The binder covers a mixed surface on a blue (type 1) copper domain-containing protein from Pseudomonadota, where nonpolar loop residues lie among charged side chains.

Target sequence: MTYPNTTRRHFQLTLIALPLALAATGVRAHGEQHGKASAAVVKEQKPWGIAGEPREAKRTVEIRMTDDMKLSPNHLEVREGETLRLRAVNKGKLMHEIVIGTTDELKTHADLMKKHPGMEHDEPYMAHVPPGRRGDIVWTFNRPGEFEFACLIAGHFEAGMRGTIRVKPKA

Starting 71-residue minibinder: QDESLLSSMLNWAQIILDTYAEDDGAEQVKNYIELDAKIVLGKKEFKEFKKEFDKILKKFRKKRRRRRRRR

Co-folded model of the target and the binder:
Amino acid sequence: MTYPNTTRRHFQLTLIALPLALAATGVRAHGEQHGKASAAVVKEQKPWGIAGEPREAKRTVEIRMTDDMKLSPNHLEVREGETLRLRAVNKGKLMHEIVIGTTDELKTHADLMKKHPGMEHDEPYMAHVPPGRRGDIVWTFNRPGEFEFACLIAGHFEAGMRGTIRVKPKA
Amino acid sequence: QDESLLSSMLNWAQIILDTYAEDDGAEQVKNYIELDAKIVLGKKEFKEFKKEFDKILKKFRKKRRRRRRRR
């Protein structure tokens, strides 16, 4: 079920959720873990969807990232309600990333990255991928519409390192 | 993707500078362009990149001065 669209401006709930996942294993003195992961974590509904669970993803889309500022593929078709694993694979020598969002929010974020390039974000809709590595985003697209994904590293977004996502409504 | 990588780096450098001709942050983006090129290109190719990029910068700075002039 979709969460209400009463998002605060804030991924502070996301940050709290990350420590809460650690708190769900908080009896860990090394080796003891307790799973309340999905129940203990408050997922934030975004205009472009909500964090998904890995076992909910029925397909994986590999997105290759190259130092000529290309994402391949650069267009995704998704069905409303689908949980997708986006597997970002960095084939270059530069740091790259995938961030999902709306056109306006990605542009605003990219403008901030020009001024504050050391700013790092750990959100469920992002993957920061060092050279030669890969990273996954597991995302449930429970809002129909047109969205984007992009590398927001300063200069990369402006060079066109972005793609589009069409989330088709359920029939 | 030999010479196309060098050409691609120069092409997006031109695009970025044209896009941000009036932005106060344009000089900061210049530094990121150079850093990326240095990492991606070998020593010989970076030397060539730098020659061509300096020409691009020279034209860019002329544009900014003309826009800032008063009559």

Initially, the binder's first helix rests on target Met69, Lys114, Gly155, Glu158 and Ala159, while its second reaches from Lys114 to Asp67, Lys93 and Leu94. All structures and binding effects here are computed, with none measured experimentally.

## Variant 1: positions 23 and 29

The binder mutations are aspartate 23 to isoleucine and valine 29 to alanine. Asp23, in the loop between the helices, grazes target Lys114, and Val29 in the second helix packs against it. Predicted binding is reduced, and no reliable pose emerges. Losing a negative charge or some bulk beside the lysine could be responsible.

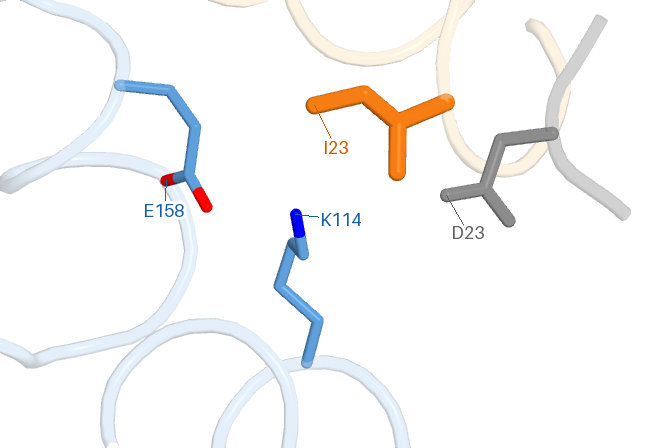
Aspartate 23 to isoleucine near Lys114 and Glu158, with the old side chain gray, the new one orange and target residues blue. Only one of the repeated predictions is pictured each time, with dashes for its possible hydrogen bonds; the text goes by what most predictions agree on, which may be fewer bonds.

## Variant 2: positions 11 and 28

Asparagine 11 changes to arginine in the first helix, and glutamine 28 to glutamate in the second. Asn11 has no stable contact, while Gln28 brushes target Lys115. The pair is predicted to diminish binding. The binder's placement becomes uncertain, which these sparse contacts do not explain.

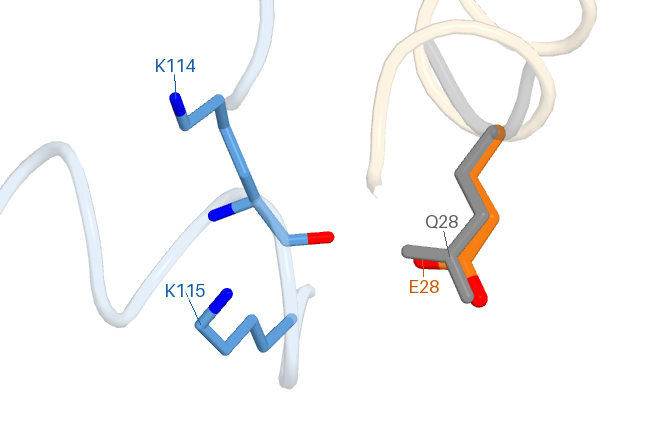
Glutamine 28 to glutamate, overlaid on the parent pose near target Lys114 and Lys115.

## Variant 3: position 20

Tyrosine 20 to phenylalanine removes a hydroxyl from a first-helix residue that packs against and hydrogen-bonds to target Lys114 and Glu158. The variant is predicted to bind more weakly and has no dependable pose. The starting arrangement apparently relies on those hydrogen bonds.

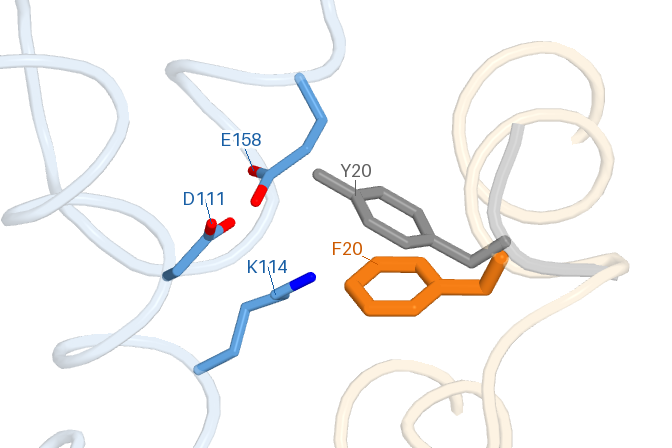
Tyrosine 20 to phenylalanine, overlaid on the parent pose beside target Asp111, Lys114 and Glu158.

## Variant 4: positions 1 and 20

Glutamine 1, which skims target Asp68, changes to isoleucine, and tyrosine 20, the partner of Lys114 and Glu158, to proline. This is predicted to be damaging, and the pose is unresolved. Proline lacks both ring packing of the aromatic kind and a hydroxyl, and may distort the helix.

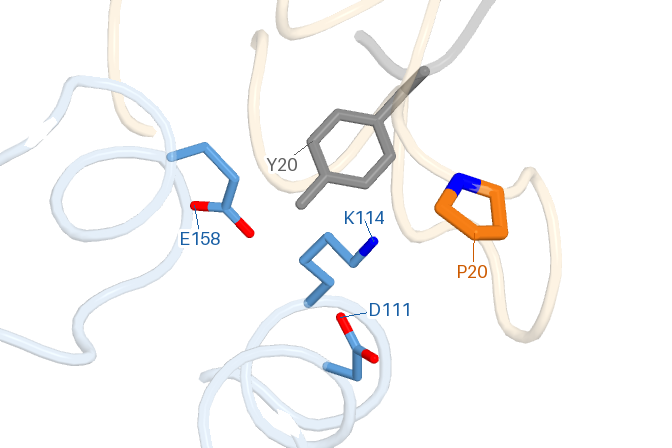
Tyrosine 20 to proline, overlaid on the parent pose beside target Asp111, Lys114 and Glu158.

## Variant 5: positions 16, 20 and 36

Isoleucine 16 to methionine and tyrosine 20 to phenylalanine accompany aspartate 36 to asparagine. In the first helix, Ile16 packs on target Gly155 and Glu158, and Tyr20 bonds to Lys114 and Glu158. In the second, Asp36 touches Leu94 and hydrogen-bonds to His156. Predicted binding is greatly improved, and this becomes the parent sequence.

The binder shifts, bringing Met16 against target Ala154 and Phe20 against Lys114 and Ala154, while Asn36 keeps only Leu94. Binder Leu5, Ser8 and Ile15 gain target Asp67, Asp68 and Glu158, respectively, though Trp12 leaves Ala159 and Tyr32 leaves Pro117. Broader packing may outweigh the lost hydrogen bonds, but no single mutation can take the credit.

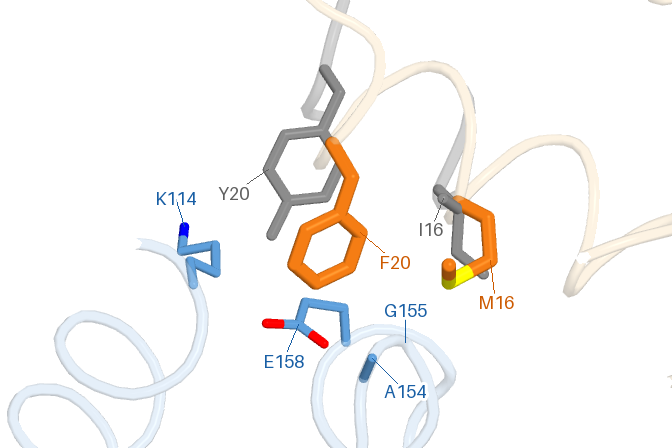
Tyrosine 20 to phenylalanine and isoleucine 16 to methionine, with target Lys114, Ala154, Gly155 and Glu158.

## Variant 6: positions 4 and 11

Serine 4 to glutamate and asparagine 11 to arginine add charges at first-helix positions without lasting target contacts. Predicted binding is sharply reduced. The pose moves, yet neither new residue engages the target, leaving the cause unclear.

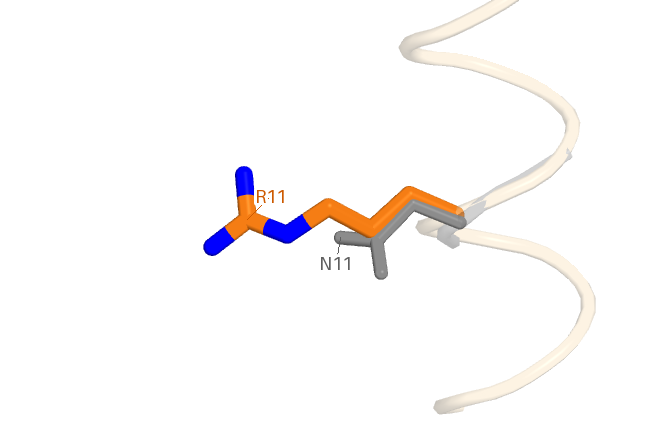
Asparagine 11 to arginine, with no target residue near enough to draw.

## Variant 7: position 25

Glycine 25 to asparagine adds a side chain at a loop position with no regular contact. The mutation is predicted to boost binding and is carried forward. Asn25 lightly touches Phe11 and Gln12 near the target's N terminus, perhaps giving the loop a polar foothold there.

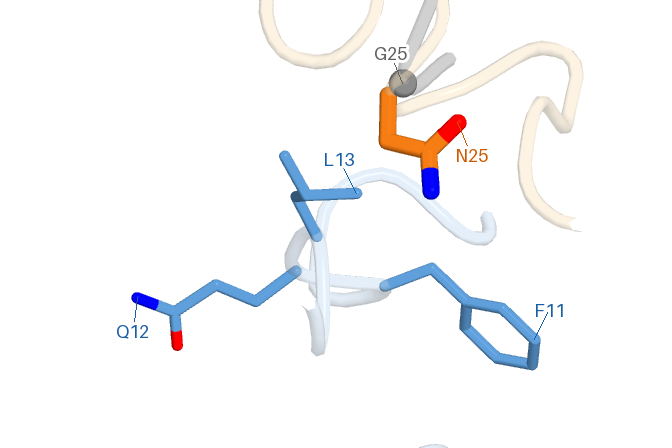
Glycine 25 to asparagine beside target Phe11, Gln12 and Leu13.

## Variant 8: positions 16, 22 and 24

Methionine 16 changes to alanine, glutamate 22 to serine and aspartate 24 to phenylalanine. Met16 now grazes target Leu15, Ala154 and Gly155; in the loop, Glu22 brushes Phe11 and Asp24 packs on Arg8. The variant is predicted to bind far more weakly. In a shifted pose, Ala16 and Ser22 lose contact and Phe24 only skims Lys114. Binder Leu5 and Trp12 also leave target Asp67 and Gly155. Lost bulk and lost charge complementarity are both plausible causes.

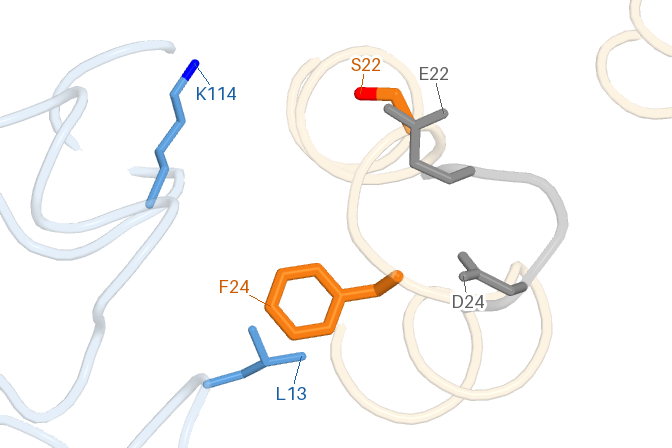
Aspartate 24 to phenylalanine and glutamate 22 to serine, with target Leu13 and Lys114.

## Variant 9: positions 19, 20 and 24

The mutations are threonine 19 to alanine, phenylalanine 20 to methionine and aspartate 24 to asparagine. First-helix Thr19 grazes target Lys114 and Glu158, Phe20 packs on Lys114 and Ala154, and Asp24 on Arg8. Together they are predicted to be highly damaging. The binder moves, with Ala19 just reaching Lys114 and Met20 keeping both partners, but Asn24 loses Arg8. This again suggests a role for the negative charge, although the missing aromatic ring may matter too.

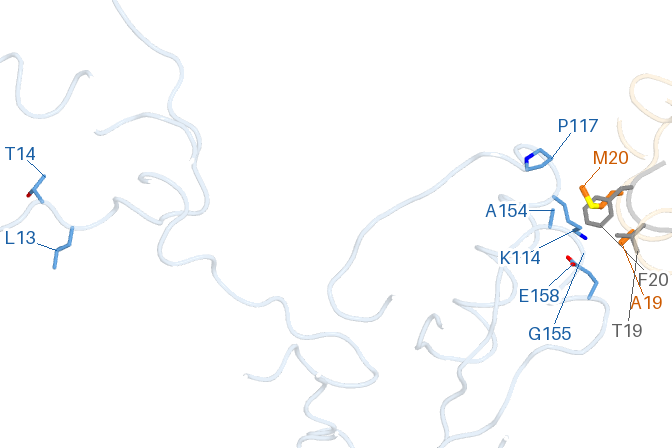
Phenylalanine 20 to methionine and threonine 19 to alanine, near target Lys114, Ala154 and Glu158.

## Variant 10: positions 28 and 36

Glutamine 28, lightly touching target Gln12, changes to tyrosine, and asparagine 36, resting on Leu94, to leucine. The pair is predicted to diminish binding severely. Tyr28 packs on target Phe11 and Leu15, and Leu36 retains Leu94, so the contacts offer no explanation. Added nonpolar contact is evidently no guarantee of a gain.

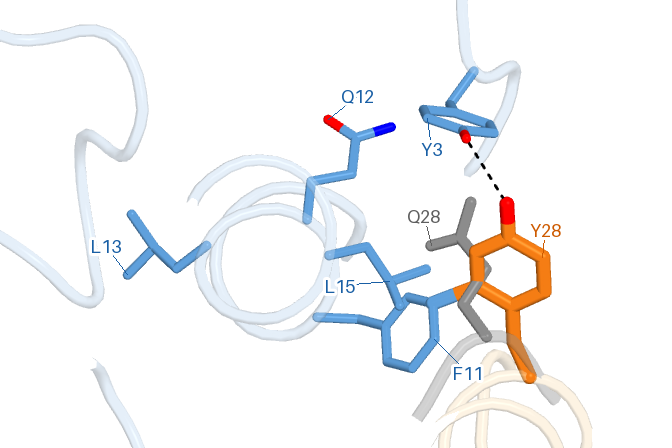
Glutamine 28 to tyrosine near target Phe11, Gln12 and Leu15.

## Variant 11: positions 28 and 35

In the second helix, glutamine 28 changes to glutamate and leucine 35 to arginine. Gln28 brushes target Gln12, while Leu35 has no stable partner. The combination is predicted to be advantageous and joins the parent sequence. Neither new residue holds a target contact, so any benefit is probably indirect, perhaps from replacing an exposed leucine.

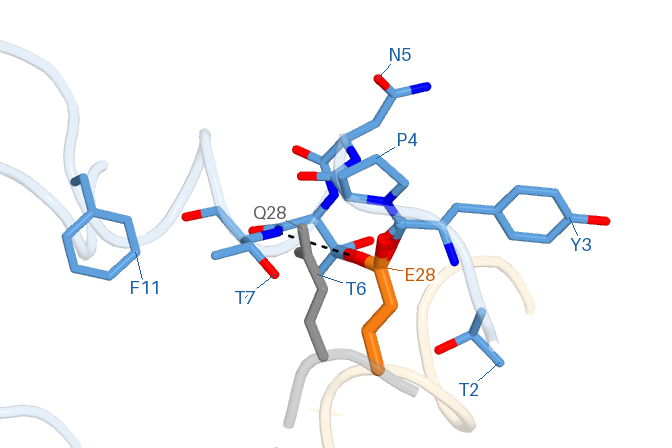
Glutamine 28 to glutamate, with target residues including Tyr3, Thr7 and Phe11.

## Variant 12: position 15

Isoleucine 15 to valine shortens a side chain packed against target Glu158 and Ala159. Predicted binding is reduced. Val15 keeps both partners and binder Thr19 gains Glu158, but binder Trp12 loses a hydrogen bond to the target's Ala154 backbone. Isoleucine's extra carbon may help seat the helix.

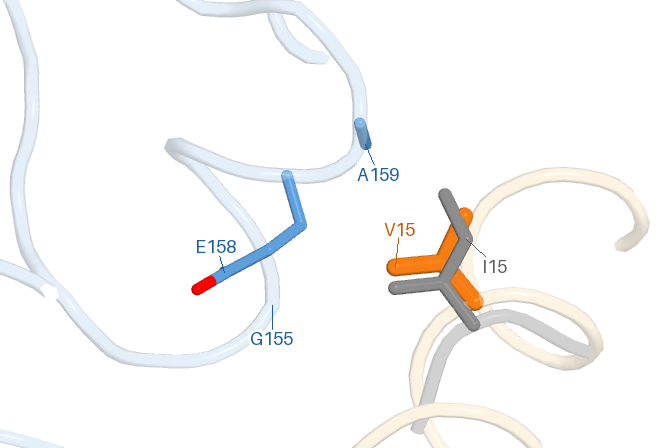
Isoleucine 15 to valine against target Gly155, Glu158 and Ala159.

## Variant 13: positions 15 and 31

Isoleucine 15 to valine, over target Glu158 and Ala159, is paired with asparagine 31 to lysine, a second-helix site without steady contact. The variant is predicted to bind more weakly. Val15 retains its neighbors and Lys31 finds none, so the smaller residue at 15 is the likely cause.

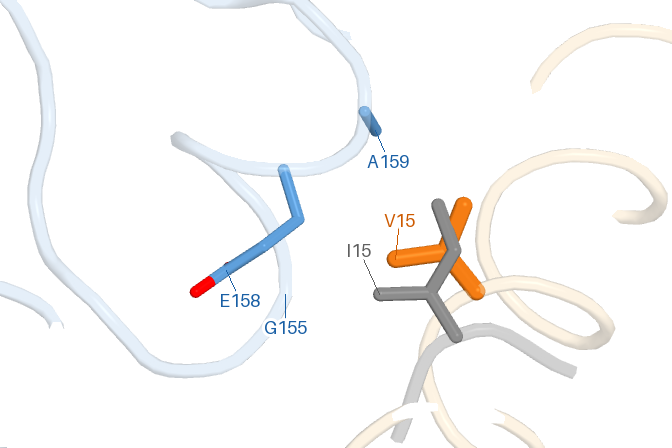
Isoleucine 15 to valine beside target Gly155, Glu158 and Ala159.

## Variant 14: positions 4, 11 and 19

Serine 4 to glutamate and asparagine 11 to arginine return, with threonine 19 to glutamine. Ser4 is free of the target, Asn11 grazes Ala159, and Thr19 packs on Lys114. Predicted binding is improved, and all three are kept.

Gln19 adds a hydrogen bond to target Lys114, and binder Phe20 gains Gly155 and Glu158. Arg11 still only grazes Ala159, while Glu4 lies near the like-charged Asp68. The longer amide is a plausible source of the gain, but the parent sequence has changed since variant 6, so its effect is not isolated.

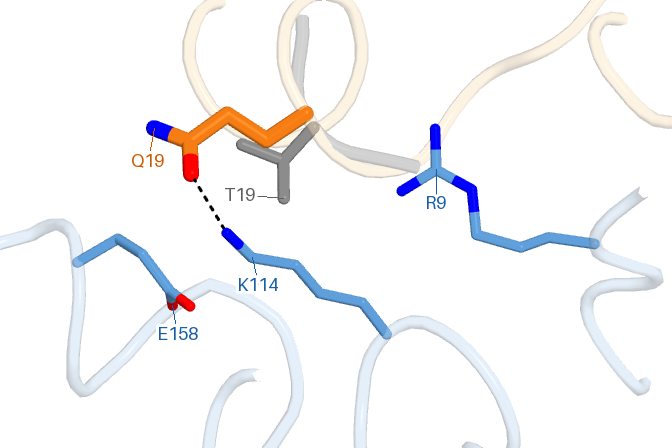
Threonine 19 to glutamine, with target Arg9, Lys114 and Glu158.

## Variant 15: positions 5, 15 and 18

Leucine 5 changes to asparagine, isoleucine 15 to valine and aspartate 18 to leucine. Leu5 packs on target Asp67 and Asp68, Ile15 on Glu158 and Ala159, and Asp18 has no regular partner. Predicted binding is greatly reduced, with no trustworthy pose. Weakening two packing sites on one helix may unseat it.

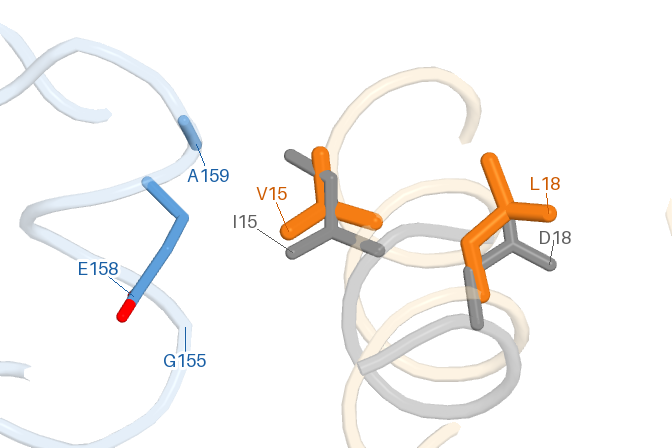
Isoleucine 15 to valine and aspartate 18 to leucine, with target Gly155, Glu158 and Ala159.

## Variant 16: positions 5 and 35

Leucine 5, against target Asp67 and Asp68, changes to phenylalanine, and arginine 35, skimming Leu13, to lysine. This is predicted to be very damaging. Phe5 keeps only Asp68 and Lys35 touches nothing steadily. As the pose shifts, binder Met16, Val29 and Tyr32 all lose target Phe11. The rigid ring may fit poorly, though the lysine could contribute.

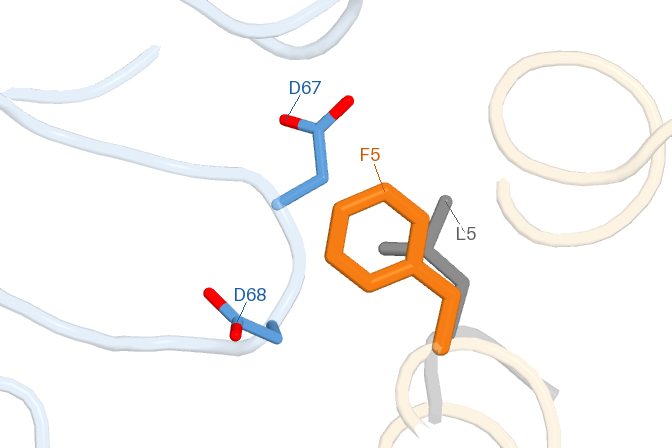
Leucine 5 to phenylalanine beside target Asp67 and Asp68.

## Variant 17: positions 19, 20 and 22

Glutamine 19 changes to glutamate, phenylalanine 20 to tyrosine and glutamate 22 to aspartate. Gln19 hydrogen-bonds to target Lys114, Phe20 packs on Lys114, Ala154, Gly155 and Glu158, and Glu22 has no stable contact. Predicted binding is essentially unchanged, and the parent sequence stays. Glu19 forms a salt bridge with Lys114, Tyr20 adds hydrogen bonds to Glu158 and the Gly155 backbone, and Asp22 remains unengaged. The new bonds may only repay the cost of shedding water.

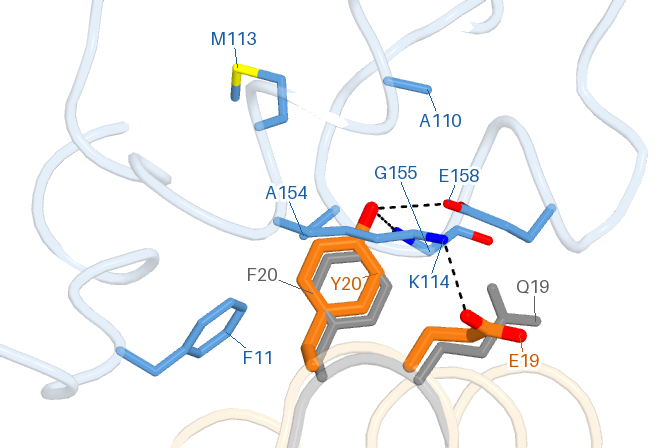
Phenylalanine 20 to tyrosine and glutamine 19 to glutamate, near target Lys114, Gly155 and Glu158.

## What the predictions favor

Variant 14 is the best overall, with a confidently modeled interface and much tighter predicted binding than the starting design.

Final sequence: QDEELLSSMLRWAQIMLDQFAEDDNAEEVKNYIERNAKIVLGKKEFKEFKKEFDKILKKFRKKRRRRRRRR

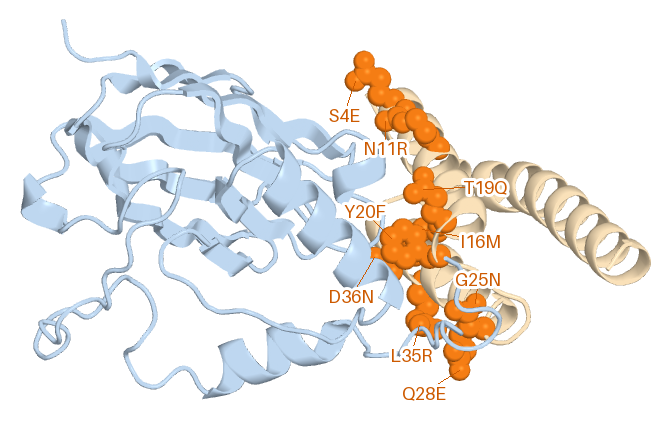
The final complex, with the target pale blue, the binder pale orange and side chains that differ from the start as orange spheres.

The predictions favor a first helix with large nonpolar side chains against target Met69 and the Ala154 to Ala159 stretch: Trp12, Ile15, Met16 and an aromatic ring at 20. Leucine suits position 5, beside target Asp67 and Asp68, and position 19 suits a long polar side chain that can bond to Lys114.

In the binder's loop, Asp24 and Asn25 meet target Arg8 and Arg9. Binder Met16, Val29 and Tyr32 gather around target Phe11, while Asn36, Ile39 and Val40 cover Leu94.

The clearest change to avoid is shortening Ile15 to valine. Replacing Leu5, removing the charge at 24, and making 28 and 36 more hydrophobic are also disfavored, though only tested in combinations. Extra contacts alone do not ensure tighter predicted binding, and a mutation's value can depend on the sequence around it.